# Shaping a nanobody to a helical site of mixed polarity

A helical surface that mixes aliphatic and aromatic side chains with charged ones poses two problems at once. A binder must shield the nonpolar groups from water while leaving the polar groups either solvated or paired. The site studied here, on a nucleotidyltransferase substrate binding protein-like protein, was of this kind.

Target sequence: MRDGIDRLLDIQEAIKEIERYAVRGRDAFLQDELVQVWMVHHLRIIGEAAARLPPDLRSASPGVPWKQVIGLRNVLVHAYFRVDPEEVWAVVNRDIPALREEVAMLLSLLGGTDGAGQPTIPS

Starting nanobody: EVQLVESGGGLVQPGGSLTLSCAASGFTFSDYLMAWYRQAPGKKRELVAYILPDGYTEYMKSVKGRFTISRDNAKNSVYLQMNSLRAEDTAVYYCAASEPFSSTYYWGQGTLVTVSS

Predicted starting complex, target first:
């Protein structure tokens, strides 16, 4: 419950950081080793937080490919010095915005700060 | 004014050790990715190791297990402990700082490491 909200907030913050870097576009990303490191770092954070989500929260958003999201913690860490930056960019550009929307929906359903022991909708 | 000042380079025999230091100023050090690069004569500059604000580190394959990057946020400093040095490690070593929301890197002027018998 509260741990699940915290993990969703962790994912949301990491997405915010990724999108800040992504705004410069694909070509800037492909030519900047340390921006690539920053992107992989935040993708790893997303994967770790997703792995720590309570299973019932993952079931509440079955449209999210949670197994693939959790896999970000492992695959991208190994890929830095052997990585195809095009694959990292594809995740950032295509998959992260979709995840942002689903995480925002889950946080809205859980009530954010309203879920801290004061129900706002009793029905 | 952003400044990065490396120190600790020198001449060392194969199998020896050195500790490089980089003192930083002019930015919020704890928010930055810090890295060490090196450039051997006639070769392109290459990323050796980096350390993220949360302490996560990674290393190029040829130095993993021999080199350790660390940071001290209270001293605005990043270090590279180099052990089991080899002739192939001979290079000018550069400290670099990556700003979270900028493609601008900050660079030190470099410190020479020579590994020779």
């Amino acid at each position: 419950m509260r741990d699940g909200i915290d993990r969703l907030l962790d994912i949301q913050e990491a997405i915010k950081e990724i999108e800040r870097y992504a705004v410069r576009g694909r070509d800037a990303f492909l030519q900047d080793e340390l921006v690539q490191v920053w992107m992989v770092h935040h993708l790893r954070i997303i994967g770790e937080a997703a792995a720590r989500l309570p299973p019932d929260l993952r079931s509440a958003s079955p449209g999210v490919p949670w197994k693939q999201v959790i896999g970000l913690r492992n695959v991208l860490v190994h890929a830095y010095f052997r990585v195809d930056p095009e694959e990292v960019w594809a995740v950032v550009n295509r998959d992260i915005p979709a995840l942002r929307e689903e995480v925002a929906m889950l946080l809205s359903l859980l009530g954010g700060t309203d879920g801290a022991g004061q129900p706002t909708i009793p029905s | 004014e952003v400044q990065l000042v490396e120190s600790g380079g020198g001449l060392v025999q194969p199998g020896g050790s050195l500790t490089l230091s980089c003192a930083a100023s002019g930015f919020t050090f704890s928010d930055y990715l810090m890295a060490w690069y090196r450039q051997a004569p006639g070769k392109k500059r290459e990323l050796v190791a980096y350390i993220l604000p949360d302490g996560y580190t990674e290393y190029m394959k040829s130095v993993k297990g021999r080199f350790t990057i660390s940071r001290d946020n209270a001293k605005n400093s990043v270090y590279l402990q180099m052990n089991s040095l080899r002739a192939e490690d001979t290079a000018v070593y550069y400290c670099a700082a990556s700003e979270p929301f900028s493609s601008t890197y900050y660079w030190g002027q470099g410190t020479l490491v020579t590994v020779s018998s």

All structures and binding effects described here were computed, and only experiment could confirm them. Residues are numbered sequentially along each chain, without an antibody numbering scheme, and belong to the binder unless assigned to the target. Each design was built on, and compared with, the best one so far, called the reference.

## 1. P53M+Y105P

P53 in CDR2 rested on target W38, while Y105 in CDR3 packed against and hydrogen-bonded to target D32 and L34. The binder bearing P53M+Y105P was predicted to engage the target less tightly than the reference. M53 kept its contact, but P105 only grazed the surface, and S98 lost its hydrogen bond to target W38. Proline may have distorted CDR3, although the swaps were not separated.

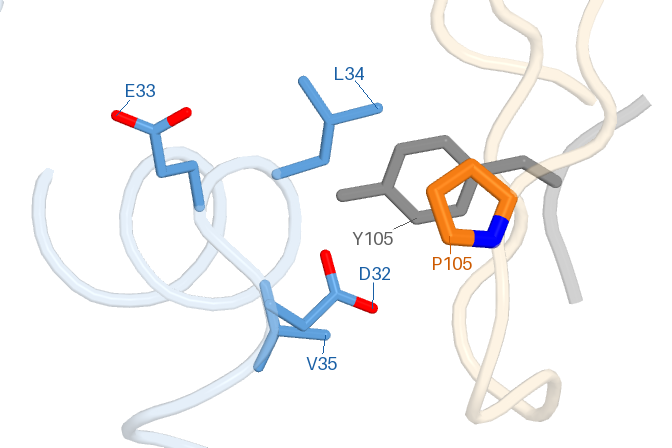
Y105P beside target D32 and L34, with the old side chain gray, the new one orange and target residues blue. Throughout, dashed lines are the polar contacts of just the one model drawn; the text goes by what most predictions agree on, which may be fewer bonds.

## 2. S102A+Y105T

In CDR3, S102 brushed target R24, and Y105 lay against target D32 and L34. With the reference as baseline, S102A+Y105T raised predicted affinity, and both swaps were carried forward. A102 lightly touched target Y21, and T105 target L34. These sparser contacts did not explain the gain, but suggested that the tyrosine was dispensable.

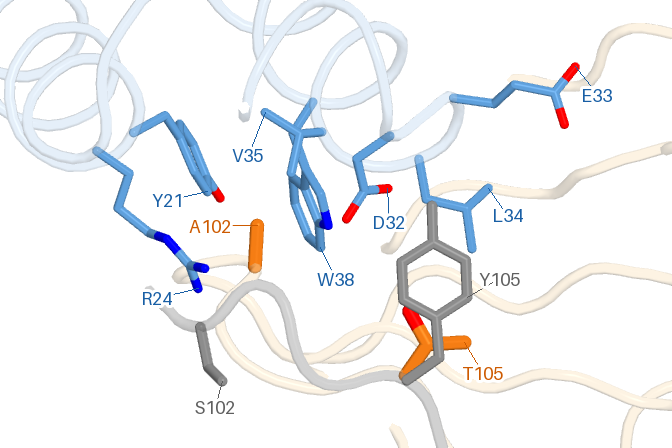
S102A+Y105T near target Y21, R24, D32 and L34.

## 3. Y50M+Y56W

In CDR2, Y50 covered target V37 and F81, while Y56 lay along target R44 and V77, hydrogen-bonding to the latter's backbone. The Y50M+Y56W variant was predicted to associate far less readily than the reference. No reliable binding geometry emerged. Losing a rigid ring at 50 or enlarging one at 56 could have spoiled the fit.

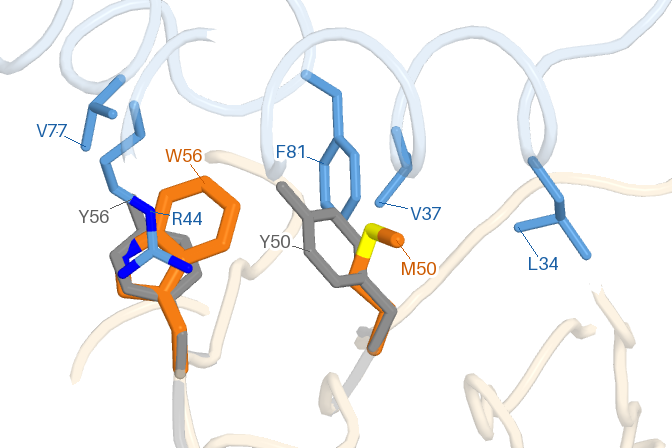
Y50M+Y56W laid onto the earlier design's pose, with target V37, R44, V77 and F81.

## 4. L52T+Y59T

L52 in CDR2 bridged target V37, W38 and H41, whereas Y59 skimmed target Y80 and F81. Carrying L52T+Y59T, the binder was impaired in modelled binding. T52 retained only target H41, and T59 had no stable partner. Threonine was probably too short and polar to cover the hydrophobic patch, and new hydrogen bonds elsewhere did not compensate.

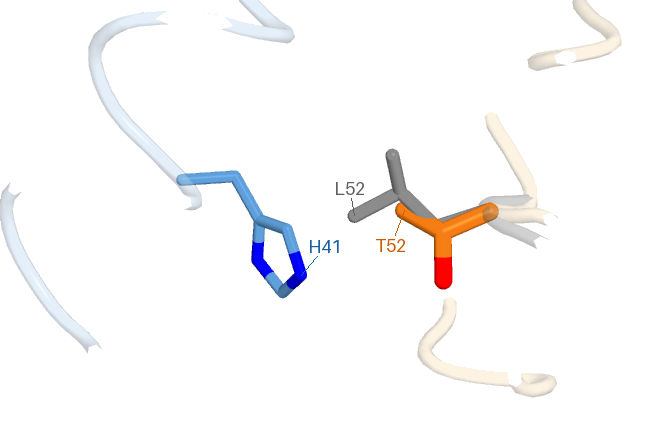
L52T beside target H41, with the old binder laid onto the new pose.

## 5. Y50R+E58L

Y50 sat on target V37 and F81, and its CDR2 neighbour E58 just reached target V77, Y80 and F81. For Y50R+E58L, predicted binding deteriorated sharply. The binder could not be placed with confidence, perhaps because arginine brought a charge against nonpolar side chains.

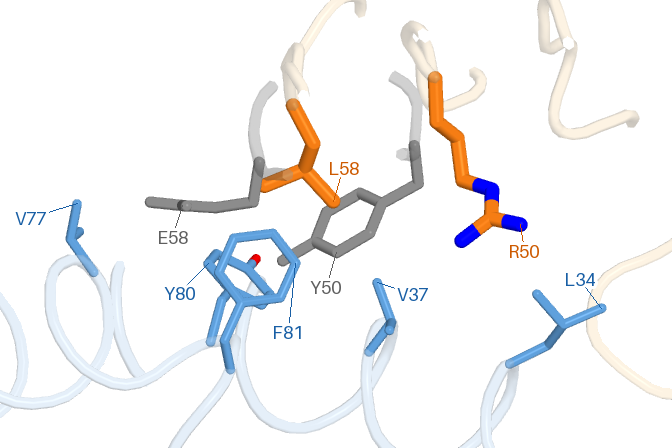
Y50R+E58L with target V37, V77, Y80 and F81.

## 6. S98A+F101M

In CDR3, S98 touched target L34 and hydrogen-bonded to target W38, while F101 leaned on target E17 and R20. The computed verdict on S98A+F101M was an impaired binder. A98 kept the packing without the hydrogen bond, and M101 scarcely reached target R20. The binder also shifted, losing the salt bridge from D54 to target R44. The serine hydroxyl may have helped set its orientation.

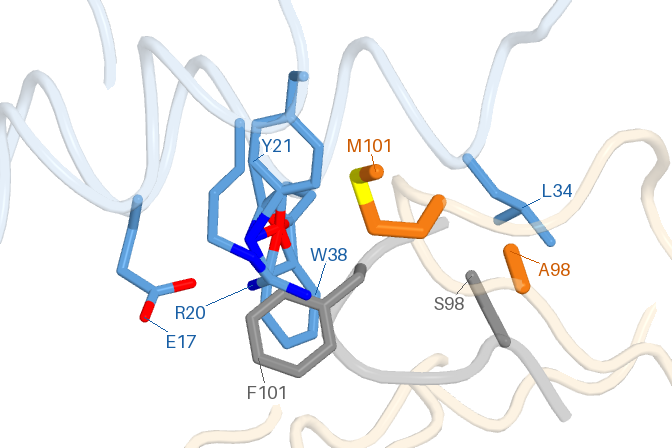
S98A+F101M with target E17, R20, L34 and W38.

## 7. P100V+F101E

P100 in CDR3 packed against target W38 and bonded through its backbone to target Y21, and F101 met target E17 and R20. The binder bearing P100V+F101E was predicted to hold the target less tightly than the reference. V100 preserved the proline's contacts and E101 formed a salt bridge with target R20, but L52 left target V37 and S98 lost its bond to target W38. A looser loop may have outweighed the new charge pair.

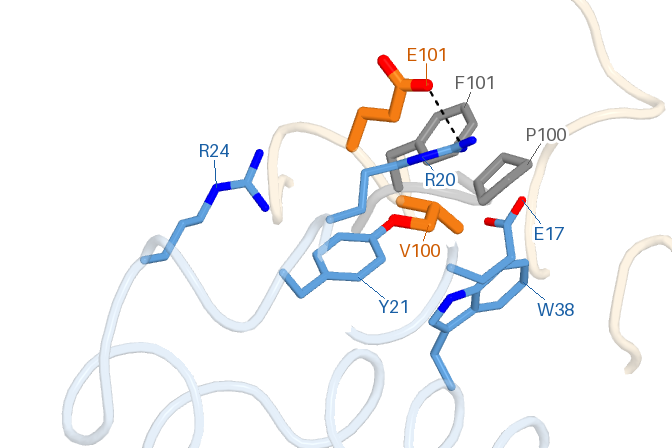
P100V+F101E with target R20, Y21, R24 and W38.

## 8. E58F+S98L

E58 lay at the fringe of target V77, Y80 and F81, and S98 sat against target L34 and W38. Relative to the reference, E58F+S98L greatly lowered predicted affinity. No dependable complex was obtained. Leucine might have crowded the space beside target W38, though the phenylalanine could also have contributed.

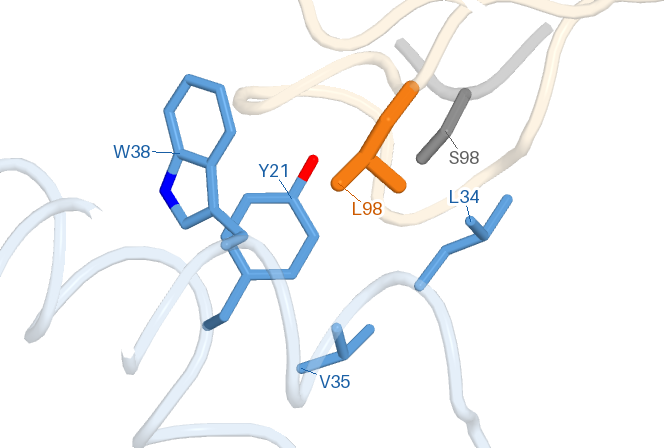
S98L among target Y21, L34, V35 and W38.

## 9. A35F+Y50T

A35 in CDR1 made glancing contact with target L34, while Y50 covered target V37 and F81. The A35F+Y50T variant was expected to associate much less readily than the reference. Its placement was uncertain. Added bulk at 35 and a missing ring at 50 could each have disrupted the match between the surfaces.

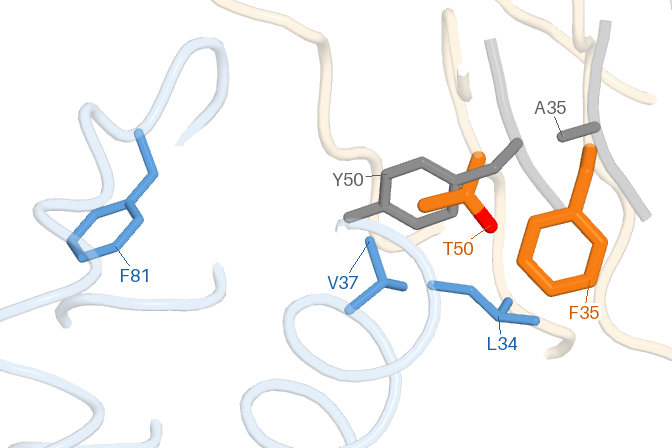
A35F+Y50T with target L34, V37 and F81.

## 10. L33N+Y59F+F101T

L33 in CDR1 pressed on target V37 and W38, Y59 skimmed target Y80 and F81, and F101 met target E17 and R20. With L33N+Y59F+F101T, modelled binding was impaired. N33 kept only target W38, F59 grazed target F81, and T101 made no lasting contact. The D54 salt bridge and S98 hydrogen bond also disappeared. Reduced nonpolar coverage was a plausible cause.

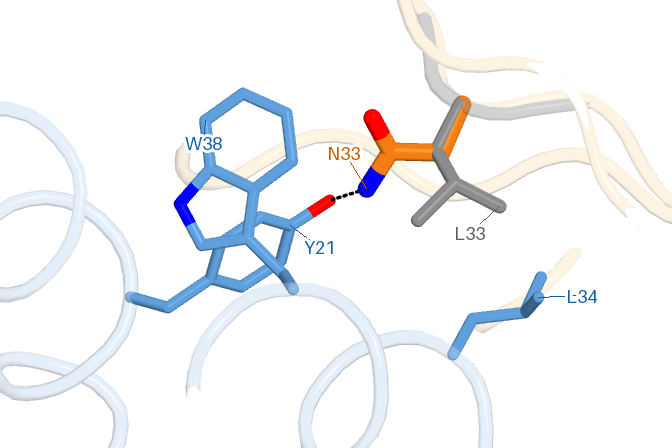
L33N near target Y21, L34 and W38, with the old binder laid onto the new pose.

## 11. Y50M+S98R

Y50 contacted target V37 and F81, and S98 contacted target L34 and W38. For Y50M+S98R, binding was predicted to deteriorate severely. No trustworthy arrangement was found. The design again gave up the ring at 50, and it put a long cation in place of a small serine, either of which might have been enough.

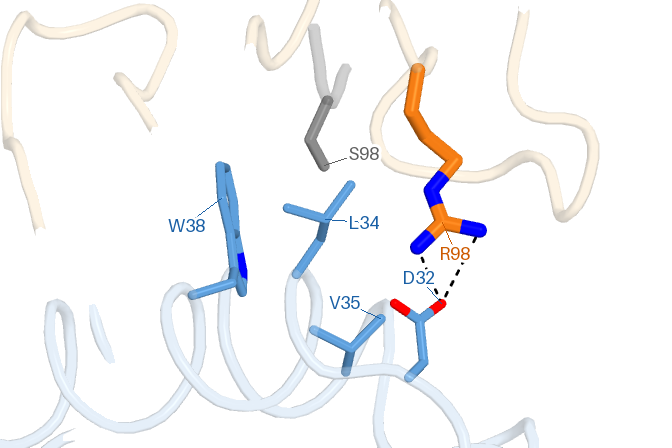
S98R with target D32, L34, V35 and W38.

## 12. S98M+F101E

S98 offered its hydroxyl to target W38 beside target L34, while F101 lay over target E17 and R20. S98M+F101E was computed to be a poorer binder than the reference. M98 spread across target Y21, L34, V35 and W38, and E101 paired with target R20, but L52 lost target V37. The added contacts apparently did not repay that loss and the removal of the hydroxyl.

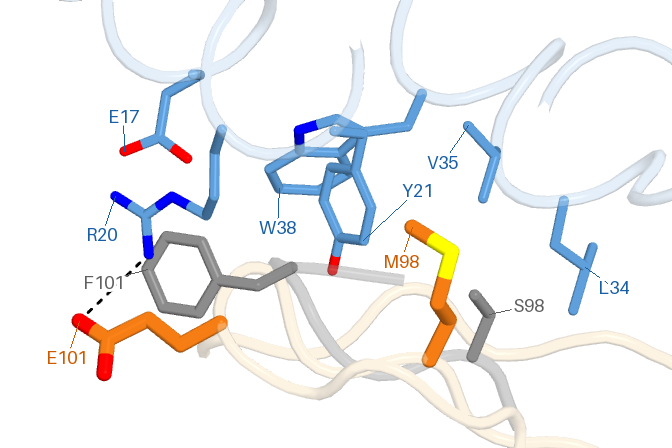
S98M+F101E with target R20, Y21, L34, V35 and W38.

## 13. L52Y+F101Y

L52 occupied the patch formed by target V37, W38 and H41, and F101 rested on target E17 and R20. The binder bearing L52Y+F101Y was predicted to engage the target far less tightly than the reference. Its orientation was unresolved. Each swap introduced a hydroxyl, and burying one without a partner at 52 could have been costly.

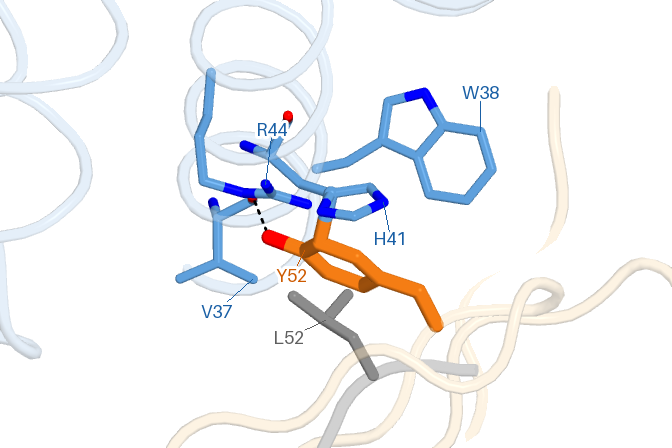
L52Y with target V37, W38, H41 and R44.

## 14. L33M+D54N+A102S

L33 touched target V37 and W38, D54 in CDR2 formed a salt bridge with target R44, and A102 brushed target Y21. Against the reference, L33M+D54N+A102S lowered predicted affinity. M33 packed against target L34 and W38, N54 merely grazed target H41, and the S102 backbone bonded to target R24. The lost charge pair may have mattered, as may the withdrawal of residues 33 and 52 from target V37.

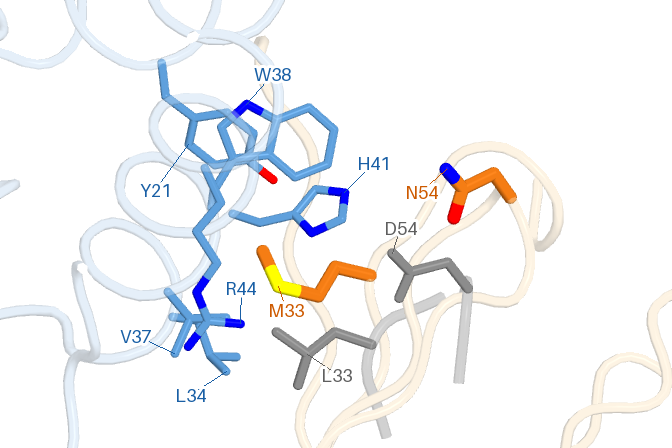
L33M+D54N with target L34, V37, W38, H41 and R44.

## 15. D31S+E58D+E99S

D31 in CDR1 and E99 in CDR3 only brushed target W38, as E58 did target V77, Y80 and F81. The D31S+E58D+E99S variant was predicted to associate more readily and became the reference. The serines remained peripheral, D58 packed against target F81, and framework Y37 gained a hydrogen bond to target E33. Removing unpaired acids near the tryptophan may have eased its burial, although no swap was tested alone.

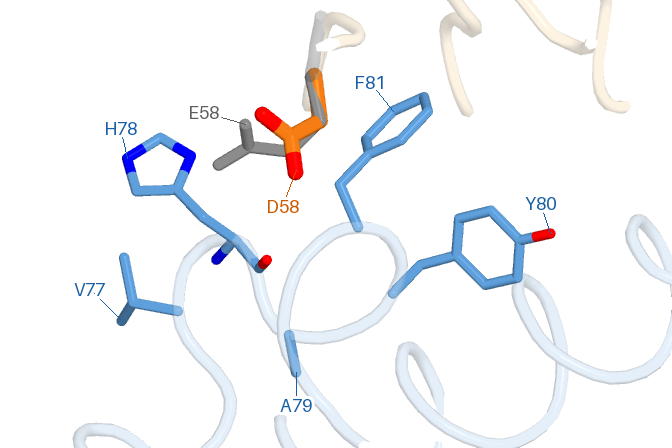
E58D beside target V77, H78, Y80 and F81.

## 16. Y50D+P100N+S103A

Y50 now covered target V37, Y80 and F81. P100 rested on target W38 with backbone bonds to target R20 and Y21, and S103 in CDR3 skimmed target R24. Carrying Y50D+P100N+S103A, the binder was greatly impaired in predicted binding. No convincing complex formed in the model. A carboxylate facing nonpolar groups and a more flexible CDR3 were both possible causes.

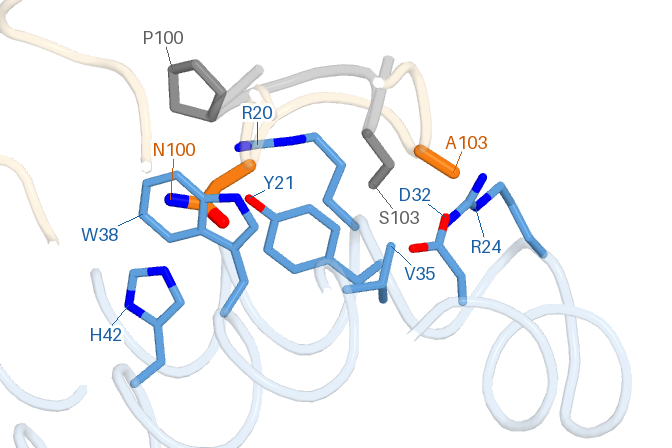
P100N+S103A laid onto the earlier design's pose, with target R20, Y21, R24 and W38.

## 17. L52F+F101E

L52 spanned target V37, W38 and H41, while F101 packed against target R20 and bonded to it through the backbone. For L52F+F101E, predicted binding improved, and both swaps were kept. F52 retained the leucine's partners, whereas E101 hardly touched target R20. D54 and Y56 gained contacts with target H41, D58 left target F81, and the S98 hydrogen bond moved from target W38 to target Y21. Since F101E had earlier accompanied losses, a broader nonpolar face at 52 was the likelier cause, though it was not isolated.

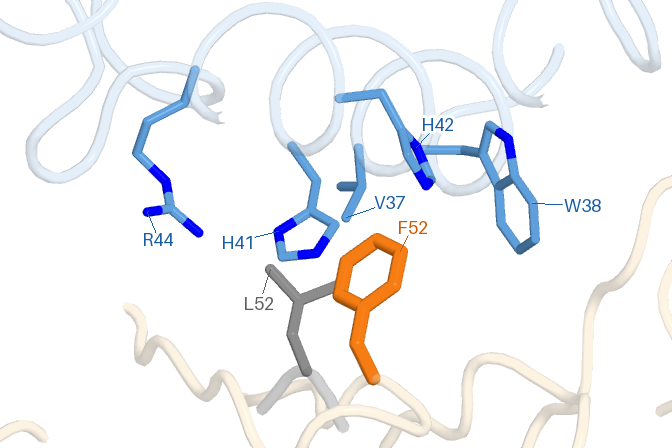
L52F with target V37, W38, H41 and R44.

## 18. L33V+D58Q+S98I

L33 lay on target L34 and W38, D58 met target H78, and S98 touched target L34 while bonding to target Y21. The computed verdict on L33V+D58Q+S98I was a strongly impaired binder. It had no well-defined placement. Branched side chains at 33 and 98 may have fitted poorly around target L34, and the hydroxyl was again missing.

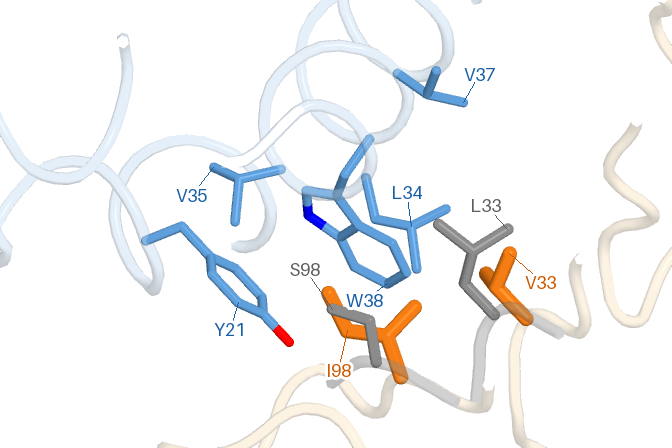
L33V+S98I with target Y21, L34 and W38.

## The resulting binder and the demands of the site

Design 17 was the best overall and was predicted to bind far better than the starting nanobody. It carried D31S+L52F+E58D+E99S+F101E+S102A+Y105T.

Final sequence: EVQLVESGGGLVQPGGSLTLSCAASGFTFSSYLMAWYRQAPGKKRELVAYIFPDGYTDYMKSVKGRFTISRDNAKNSVYLQMNSLRAEDTAVYYCAASSPEASTTYWGQGTLVTVSS

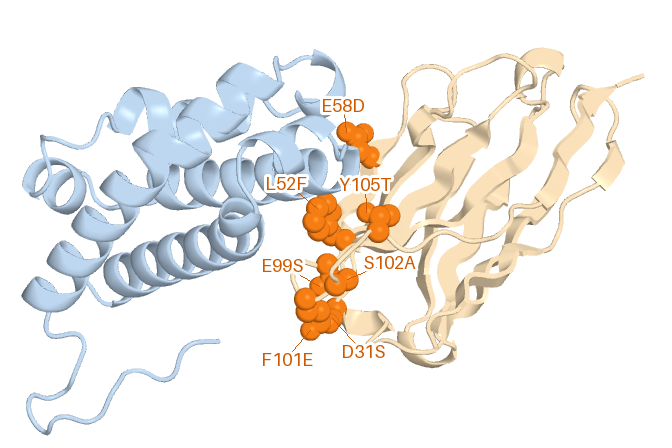
The final complex, with the target pale blue, the binder pale orange and side chains that differ from the start as orange spheres.

The predictions favored a close nonpolar cover over target L34, V37 and W38, supplied by binder L33, A35, Y37, L47, Y50, F52 and P100. Position 52 suited leucine or, apparently better, phenylalanine, while designs with threonine or tyrosine there lost ground. Every design that replaced Y50 fared far worse, and every one that replaced L33, S98 or P100 also declined. Position 98 appeared to need a small side chain able to hydrogen-bond to target Y21 or W38. Because swaps always came in combination, these preferences remain inferences.

Around that core, the favored design placed polar groups against polar partners. Y37 bonded to target E33, D54 to target H41, K64 to target H78, T105 to target D32, and the CDR3 backbone to target Y21 and R24, while the Y56 ring lay over target H41 and R44. Smaller side chains at the peripheral positions 31, 58, 99, 102 and 105 accompanied gains. The predictions argued against bulk at 35 or 98, polar replacements at 33 or 52, and giving up core packing for a salt bridge at the rim.